# Reading a Nanobody Interface on a DUF5655 Protein

The surface covered by this nanobody consists mostly of β-strands, with a little loop, on a bacterial DUF5655 domain-containing protein. Tyrosines and small side chains lie there among acidic and basic groups, so a binder meets both nonpolar surface and a patchwork of charges.

Target sequence: MIEDYLDGEIQELVVCHIISSFEVVKRECGEDDGYLRIKCMVSNGDILEFAEYIRIIKNMVHLETYSFHWQVATGKLLRRWDNVKHHKNVATYPYHLHLSDDEVIDSEPMNLKKVLAEIGKVLQIQKSEEKR

Starting nanobody sequence: EVQLVESGGGLVQAGGSLRLSCAASGFTVSSFIMDWYRQAPGKQRVVVASIFFRGSTNYSNSVKGRFTISRDNAKNTVYLQMNSLKPEDTAVYYCAADDMFALGFDNYLYWGQGTQVTVSS

Predicted starting complex, target first:
């Protein structure tokens, strides 16, 4: 169950046209939870790094904690979606989107498929602007 | 400041047991994934056991059934109980703390200095 979920997420990256390559940094399966950390190269040269903690709750896989960090190759943050509770600086929102180091707004709950769709939208807009 | 100090390594006969300890400071061990890695001579460092912050555990196939990872939250300490030791378990053992969601930065793992385990035949 956990292993199948994590394998399914890796398969989503394999088939995703905006991901040119990726590295599975950490993939660990416990009995009723799991952790996945992956660093991706986006087709435009950007980097998407993400980490997920998943649990089995009542025989259902639940994405409990996540962070999806999208940046340019030189390190500047473009967007980060997370619901992480930091050990010293506890975020009070369960779901939020960072638009820069200083700008944070509310977000719907996210997952890998939604994040890849959002990045795809942004890349398509950039492509349209370049044609003008 | 994050610090991890391993202890409990040494020389032991094949079939014997050792208990490694990893005393942590600067963070709470129950807030991180805590790992034991080992590095055999001439080999890459590989994970052998992990304990998730909720207490769930994972083991490499080479140590499953012989090694047990555990932690004592009151002492902020992680242990590796190693039973039925074999010569191929000879390595430097490292405690590591994984700051699971420190993304966009290169340094998400904190390491101890390691403790030598030598298993003689």
């Amino acid at each position: 169950m956990i292993e199948d979920y994590l394998d399914g997420e890796i398969q989503e990256l394999v088939v995703c046209h905006i991901i040119s390559s990726f590295e599975v940094v950490k993939r660990e399966c416990g009995e009723d939870d799991g952790y996945l950390r992956i660093k991706c190269m986006v087709s435009n040269g950007d980097i998407l790094e993400f980490a997920e903690y998943i649990r089995i709750i009542k025989n259902m896989v639940h994405l409990e904690t996540y962070s999806f960090h999208w940046q340019v190759a030189t390190g500047k943050l473009l967007r980060r979606w997370d619901n992480v509770k930091h050990h010293k600086n506890v975020a009070t929102y369960p779901y939020h989107l960072h638009l820069s180091d200083d700008e944070v707004i509310d977000s719907e709950p996210m997952n890998l498929k939604k994040v890849l769709a959002e990045i795809g939208k942004v890349l398509q807009i950039q492509k349209s602007e370049e044609k003008r | 400041e994050v610090q991890l100090v391993e202890s409990g390594g040494g020389l032991v006969q094949a079939g014997g047991s050792l208990r490694l300890s990893c005393a942590a400071s600067g963070f709470t061990v129950s807030s991180f994934i805590m790992d034991w890695y080992r590095q055999a001579p001439g080999k890459q460092r590989v994970v052998v056991a992990s304990i998730f912050f909720r207490g769930s555990t994972n083991y490499s196939n080479s140590v499953k059934g012989r090694f047990t990872i555990s932690r004592d939250n009151a002492k902020n300490t992680v242990y590796l109980q190693m039973n039925s030791l074999k010569p191929e378990d000879t390595a430097v053992y490292y405690c590591a703390a994984d700051d699971m969601f420190a993304l966009g930065f290169d340094n998400y793992l904190y390491w101890g200095q390691g403790t030598q385990v030598t298993v003689s035949s």

Every structure and outcome here is a computational prediction, untested by experiment. Residues are numbered sequentially along each chain, without an antibody numbering scheme, and CDR1 to CDR3 are the nanobody's binding loops. Each step mutates the parent sequence, meaning the best design so far, and is compared with it.

## 1. S50K

Binder S50, in CDR2, hydrogen-bonds to target E28. Is predicted binding enhanced by S50K?

No, it is diminished, and the parent sequence stays. The variant cannot be placed on the target reliably, so its contacts offer no explanation. Lysine could complement E28 in charge, but may be too long for this spot.

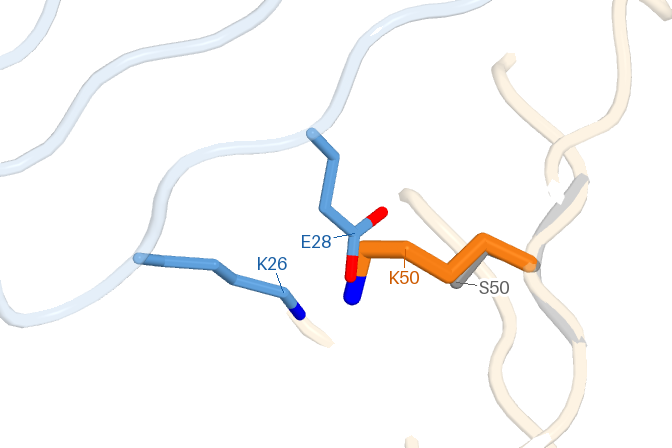
S50K is laid onto the parent's pose beside target K26 and E28, with the old side chain gray, the new one orange and target residues blue. In every panel, a dashed line is a polar contact in that particular model; only those that persist from model to model count as bonds in the text.

## 2. R54D

Binder R54, in CDR2, rests against target Y53 and R55, bringing two positive charges close together. Is R54D expected to impair binding?

No; predicted binding is left about as it was, and the mutation is not kept. D54 forms a salt bridge with target R55, while binder D99 and M100 pick up contacts elsewhere. The better charge pairing may only offset the loss of arginine's packing.

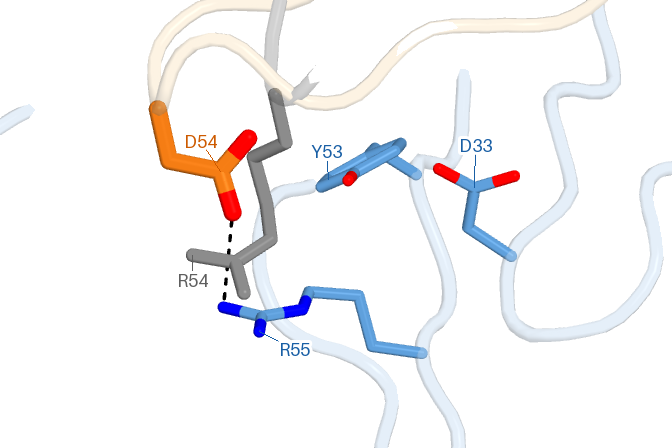
R54D is shown with target D33, Y53 and R55.

## 3. F53P

Binder F53, also in CDR2, packs against target Y53. What is the expected affinity change for F53P?

An increase, and this variant becomes the parent sequence. P53 only grazes target Y53, while neighboring binder F52 gains contact with target C29. Proline restricts the backbone, so it may favor a useful loop shape that is worth more than the aromatic contact.

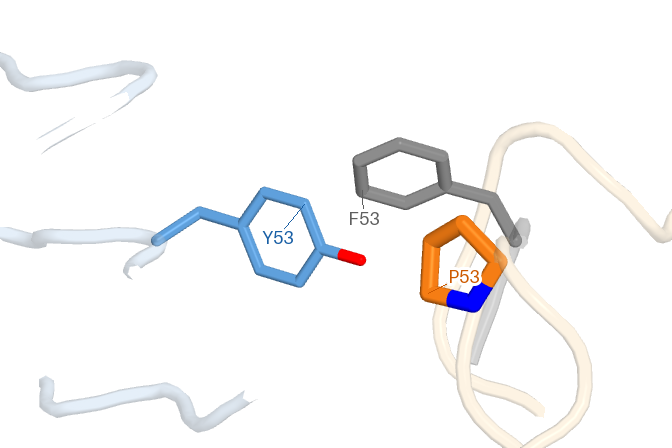
F53P is shown with target Y53.

## 4. Y108E

Binder Y108, in CDR3, lies against target V25 and R37. With Y108E, is predicted binding increased, decreased or unchanged?

Decreased, so Y108 stays. E108 makes no lasting contact with the target, despite its potential attraction to R37. A tyrosine ring offers a broad face to valine and arginine side chains, which glutamate probably cannot replace.

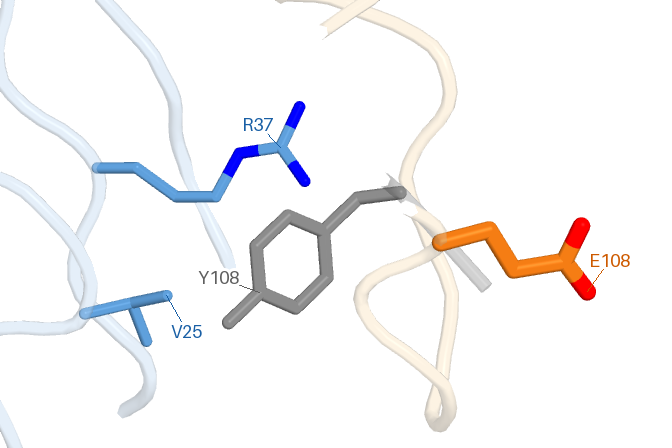
Y108E is shown with target V25 and R37.

## 5. L103Q

Binder L103, in CDR3, nestles among target E49, F50, A51, S67 and H69. Does L103Q enhance modelled binding?

No, modelled binding is diminished, and leucine is retained. Q103 holds none of those contacts steadily, although binder F105 now reaches target E49. A polar amide is costly to take out of water, and this patch appears to prefer a hydrocarbon side chain.

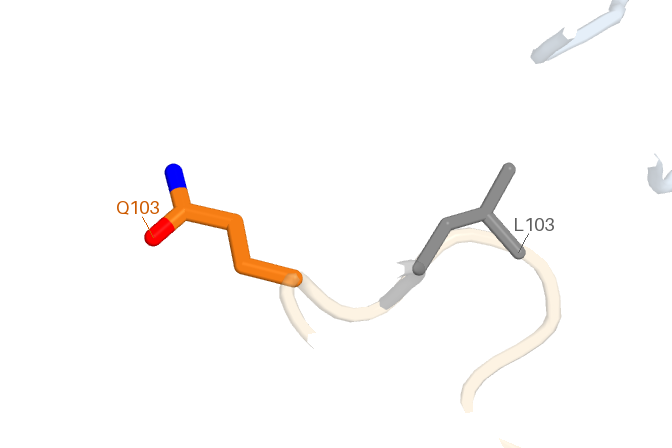
L103Q is shown with the parent binder laid onto the new pose.

## 6. G104D

The backbone of binder G104, in CDR3, hydrogen-bonds to target E49. Does G104D impair predicted binding?

Yes, severely, and the mutation is dropped. D104 finds no stable partner. Binder A102 also loses its backbone bond to target R37, and binder L103 leaves target E49 and F50, while binder F105 moves against target E49 and H69. Aspartate may be repelled by E49, or may disturb a loop shape that depends on glycine.

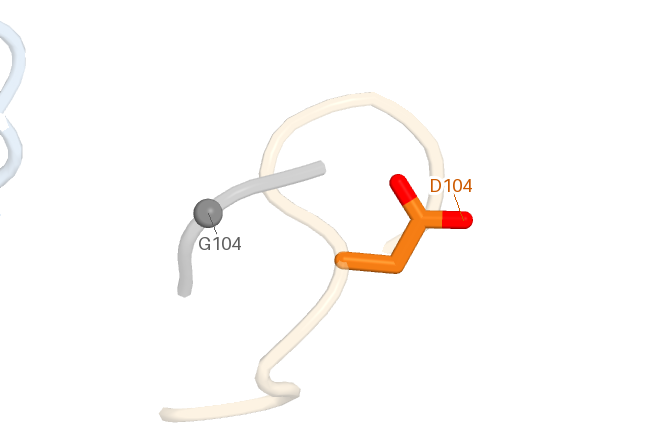
G104D is shown with the parent binder laid onto the new pose.

## 7. L103I

Binder L103 still occupies the patch formed by target E49, F50, A51, S67 and H69. What affinity change is expected for L103I?

None to speak of, and the parent sequence stands. I103 touches the same residues, suggesting that either branched hydrocarbon fits. The backbone bond from binder G104 to target E49 disappears, so that bond alone may not be essential.

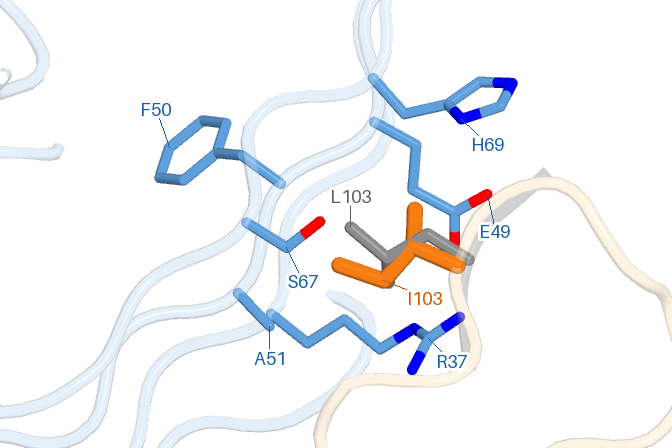
L103I is shown with target R37, E49, F50, A51, S67 and H69.

## 8. M100F

Binder M100, in CDR3, touches target Y35 and Y53 and makes a backbone hydrogen bond to Y35. Does M100F leave computed binding increased, decreased or unchanged?

Decreased, so methionine stays. F100 contacts target Y35 and A51 but lacks the backbone bond. Polar contacts shift too: target E28 bonds to binder N58 in place of S50, and binder D98 gains a salt bridge to target R37. The rigid ring may force adjustments that flexible methionine avoids.

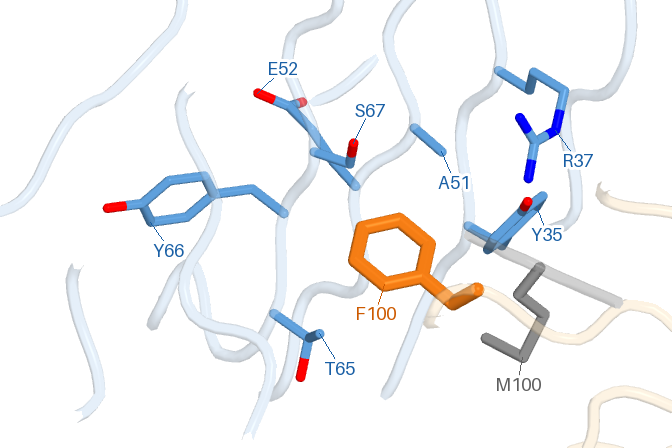
M100F is shown with target Y35, R37, A51, E52, T65, Y66 and S67.

## 9. F52N

Binder F52, in CDR2, spreads across target E28, C29, G30, D33 and G34. Is predicted binding enhanced by F52N?

Yes, it is enhanced, and F52N joins F53P in the parent sequence. N52 gives up the broad packing and hydrogen-bonds to target D33. A compact hydrogen-bond donor probably suits this acidic stretch better than a nonpolar ring does.

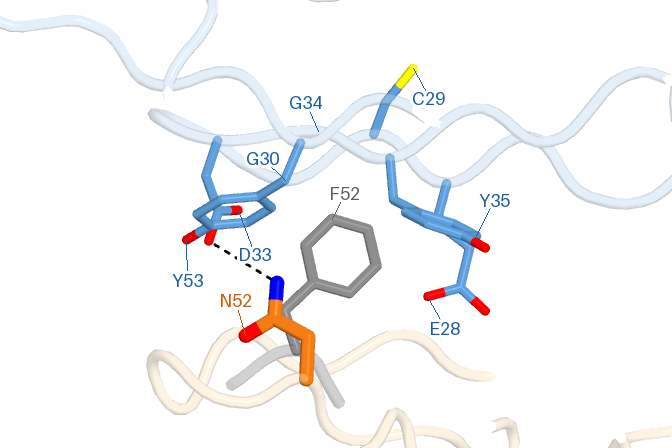
F52N is shown with target E28, C29, G30, D33, G34, Y35 and Y53.

## 10. S50R

Binder S50 retains its hydrogen bond to target E28 in the new parent sequence. Is S50R predicted to impair binding?

Yes, greatly, and serine is kept. R50 forms a salt bridge with target E28 but also presses against positively charged target K26. Since lysine fares poorly here too, the likely lesson is that a long, basic side chain brings crowding and repulsion that outweigh the attraction.

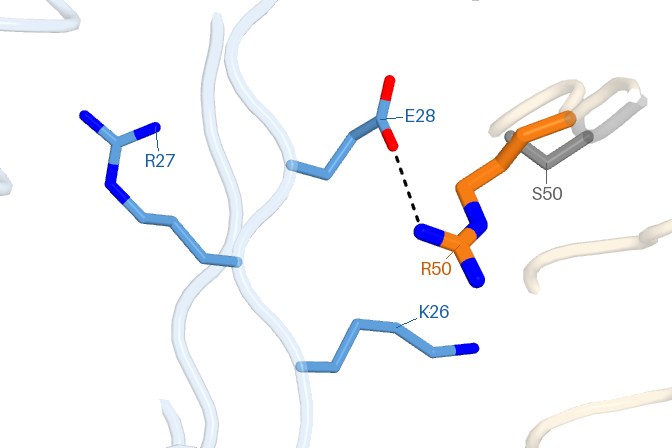
S50R is shown with target K26, R27 and E28.

## 11. D98E

Binder D98, in CDR3, forms a salt bridge with target K26. What is the expected affinity change for D98E?

A decrease, so D98 remains. E98 keeps that bridge, adds another to target R37, and both touches and hydrogen-bonds to target Y35. These richer contacts do not explain the result, though the longer side chain may cost more to hold in place.

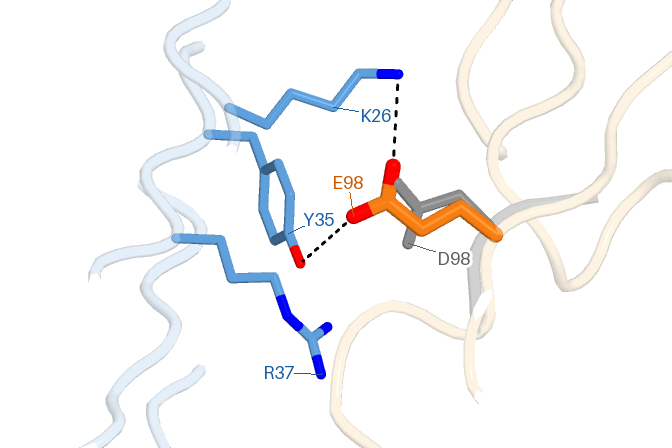
D98E is shown with target K26, Y35 and R37.

## 12. N52K

Binder N52 hydrogen-bonds to target D33. Would you class predicted binding after N52K as increased, decreased or unchanged?

Decreased, by a wide margin, and asparagine stays. K52 lies against target D33 and forms a salt bridge with it, which hardly accounts for the drop. With asparagine ranking above both phenylalanine and lysine, compact size and hydrogen-bond geometry may matter more here than opposite charge.

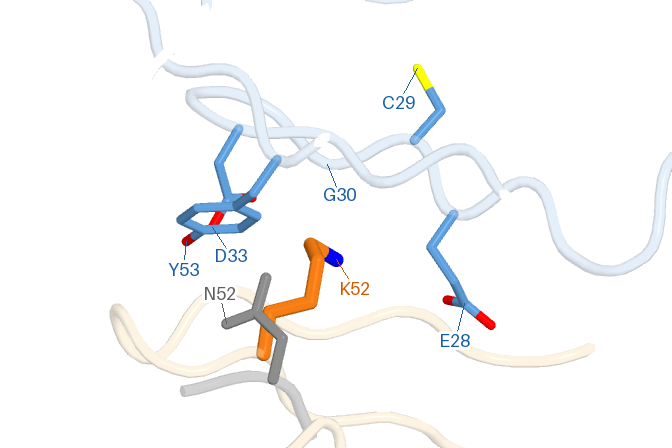
N52K is shown with target E28, C29, G30, D33 and Y53.

## 13. M100Y

Binder M100 now makes backbone hydrogen bonds to target Y35 and R37 and leans on Y35. Does M100Y enhance computed binding?

No, computed binding is sharply diminished, and the mutation is discarded. Y100 preserves the contacts with target Y35 but loses the backbone bond to R37. Both aromatic replacements thus cost a backbone bond, which suggests that a ring keeps this part of CDR3 from seating well.

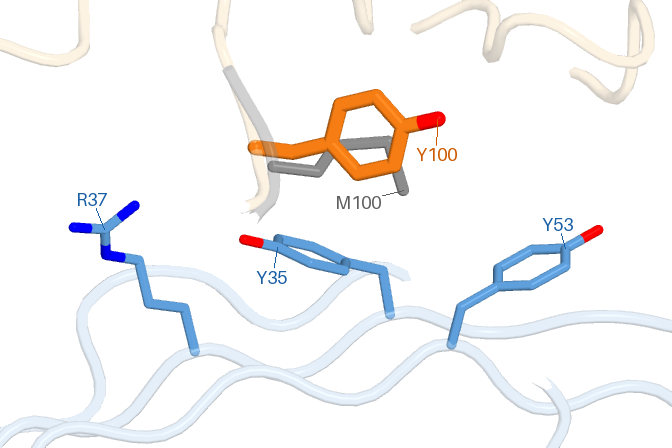
M100Y is shown with target Y35, R37 and Y53.

## 14. F105G

Binder F105, in CDR3, has no persistent contact with the target. Does F105G impair modelled binding?

No; modelled binding is left essentially intact, and the parent sequence is unchanged. G105 only brushes target E49. The ring appears dispensable, as might be expected of a side chain without a regular partner.

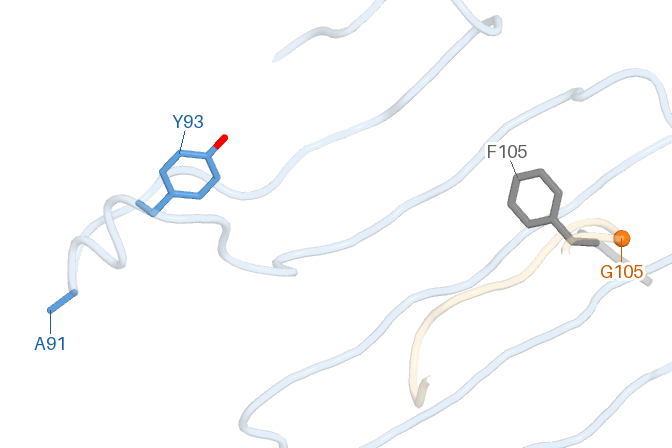
F105G is shown with target A91 and Y93.

## 15. F105T+N107D

Neither F105 nor N107, both in the binder's CDR3, touches the target consistently. What affinity change is expected for F105T+N107D?

An increase, and both mutations enter the parent sequence. T105 makes only glancing contact with target R37 and E49, and D107 has no steady partner, so the contacts explain little. The pair may influence loop shape or overall charge, but neither mutation is tested alone and neither can take the credit.

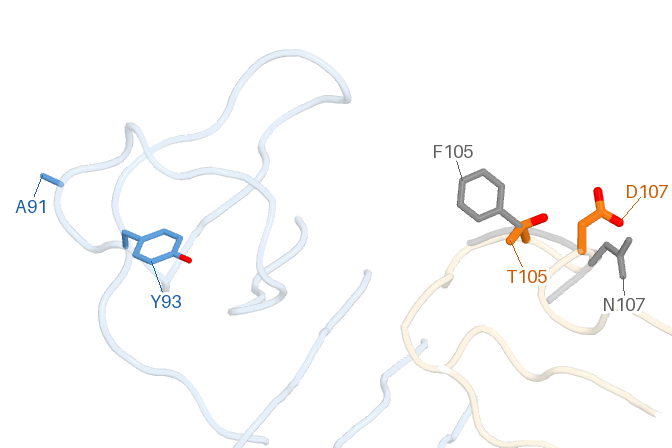
F105T+N107D is shown with target A91 and Y93.

## 16. L103E

Binder L103 sits against target E49, F50, S67 and H69. With L103E, is predicted binding increased, decreased or unchanged?

Greatly decreased, so leucine stays. E103 leaves the patch to touch and hydrogen-bond with target H86, and the backbone bonds from binder A102 and G104 to target R37 and E49 are lost. As with glutamine, polarity probably spoils the fit, and repulsion from target E49 may add to the damage.

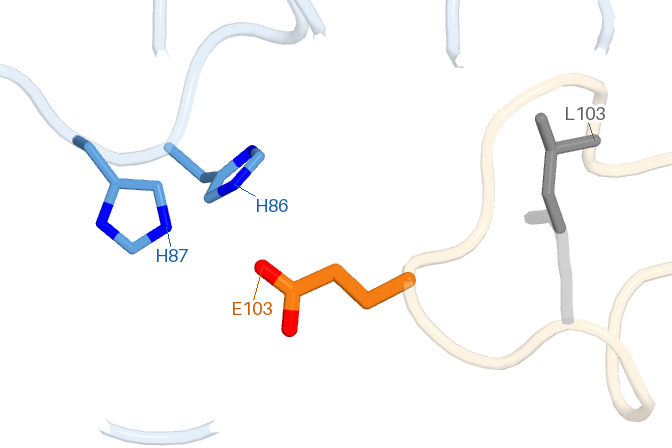
L103E is shown with target H86 and H87, the parent binder being laid onto the new pose.

## 17. I33N

Binder I33, in CDR1, rests on target Y35. Is predicted binding enhanced by I33N?

No, it is diminished, and I33 is retained. N33 hydrogen-bonds to target E28 but no longer covers Y35, and binder M100 loses contact with target Y53 as binder F101 gains it. The new bond seems a poor trade for nonpolar packing against the tyrosine ring.

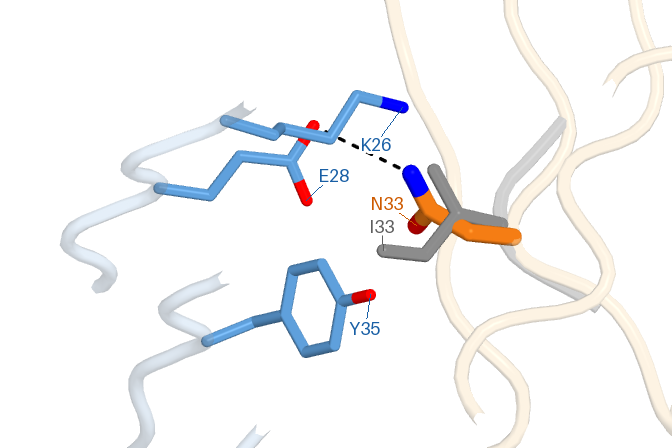
I33N is shown with target K26, E28 and Y35.

## The best design

The top-ranked design is the variant from step 15, which carries F52N+F53P+F105T+N107D. It is predicted to bind far better than the starting nanobody, and its interface is modelled with confidence.

Final sequence: EVQLVESGGGLVQAGGSLRLSCAASGFTVSSFIMDWYRQAPGKQRVVVASINPRGSTNYSNSVKGRFTISRDNAKNTVYLQMNSLKPEDTAVYYCAADDMFALGTDDYLYWGQGTQVTVSS

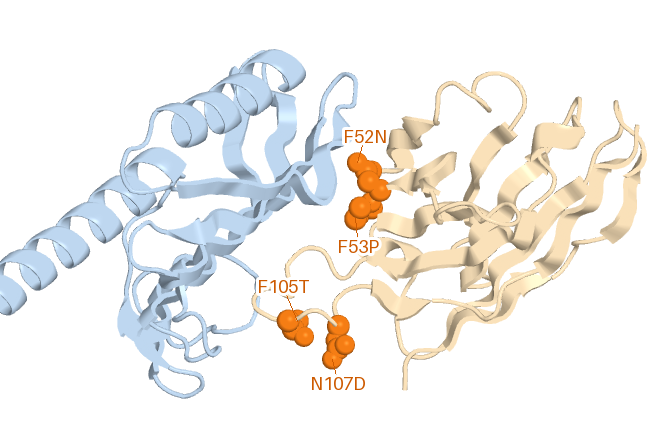
The whole final complex is shown with the target pale blue, the binder pale orange and the side chains that differ from the start as orange spheres.

## What this target wants from a binder

The predictions favor a CDR3 that lies closely against the target's strands, with backbone hydrogen bonds from binder M100, A102 and G104. They prefer methionine to an aromatic ring at 100, leucine or isoleucine to a polar side chain at 103, and glycine to aspartate at 104. Binder Y108 supplies a ring for target V25 and R37, and binder I33 a nonpolar partner for target Y35. Binder F101 also packs broadly, against target A51, E52, T65, Y66 and V84, although no step tests it.

Facing the target's charged residues, the predictions favor short side chains: binder S50 for target E28, binder N52 for target D33 and binder D98 for target K26. They also favor proline at binder position 53 and the T105 and D107 pair, despite little direct contact, while position 54 accepts either arginine or aspartate.

The binder changes to avoid, by these predictions, are long basic residues at 50 and 52, a longer acid at 98, rings at 100, amides at 33 and 103, and acids at 103, 104 and 108. On this surface, a new salt bridge is a poor guide to predicted affinity, and a side chain's size and fit appear to matter more.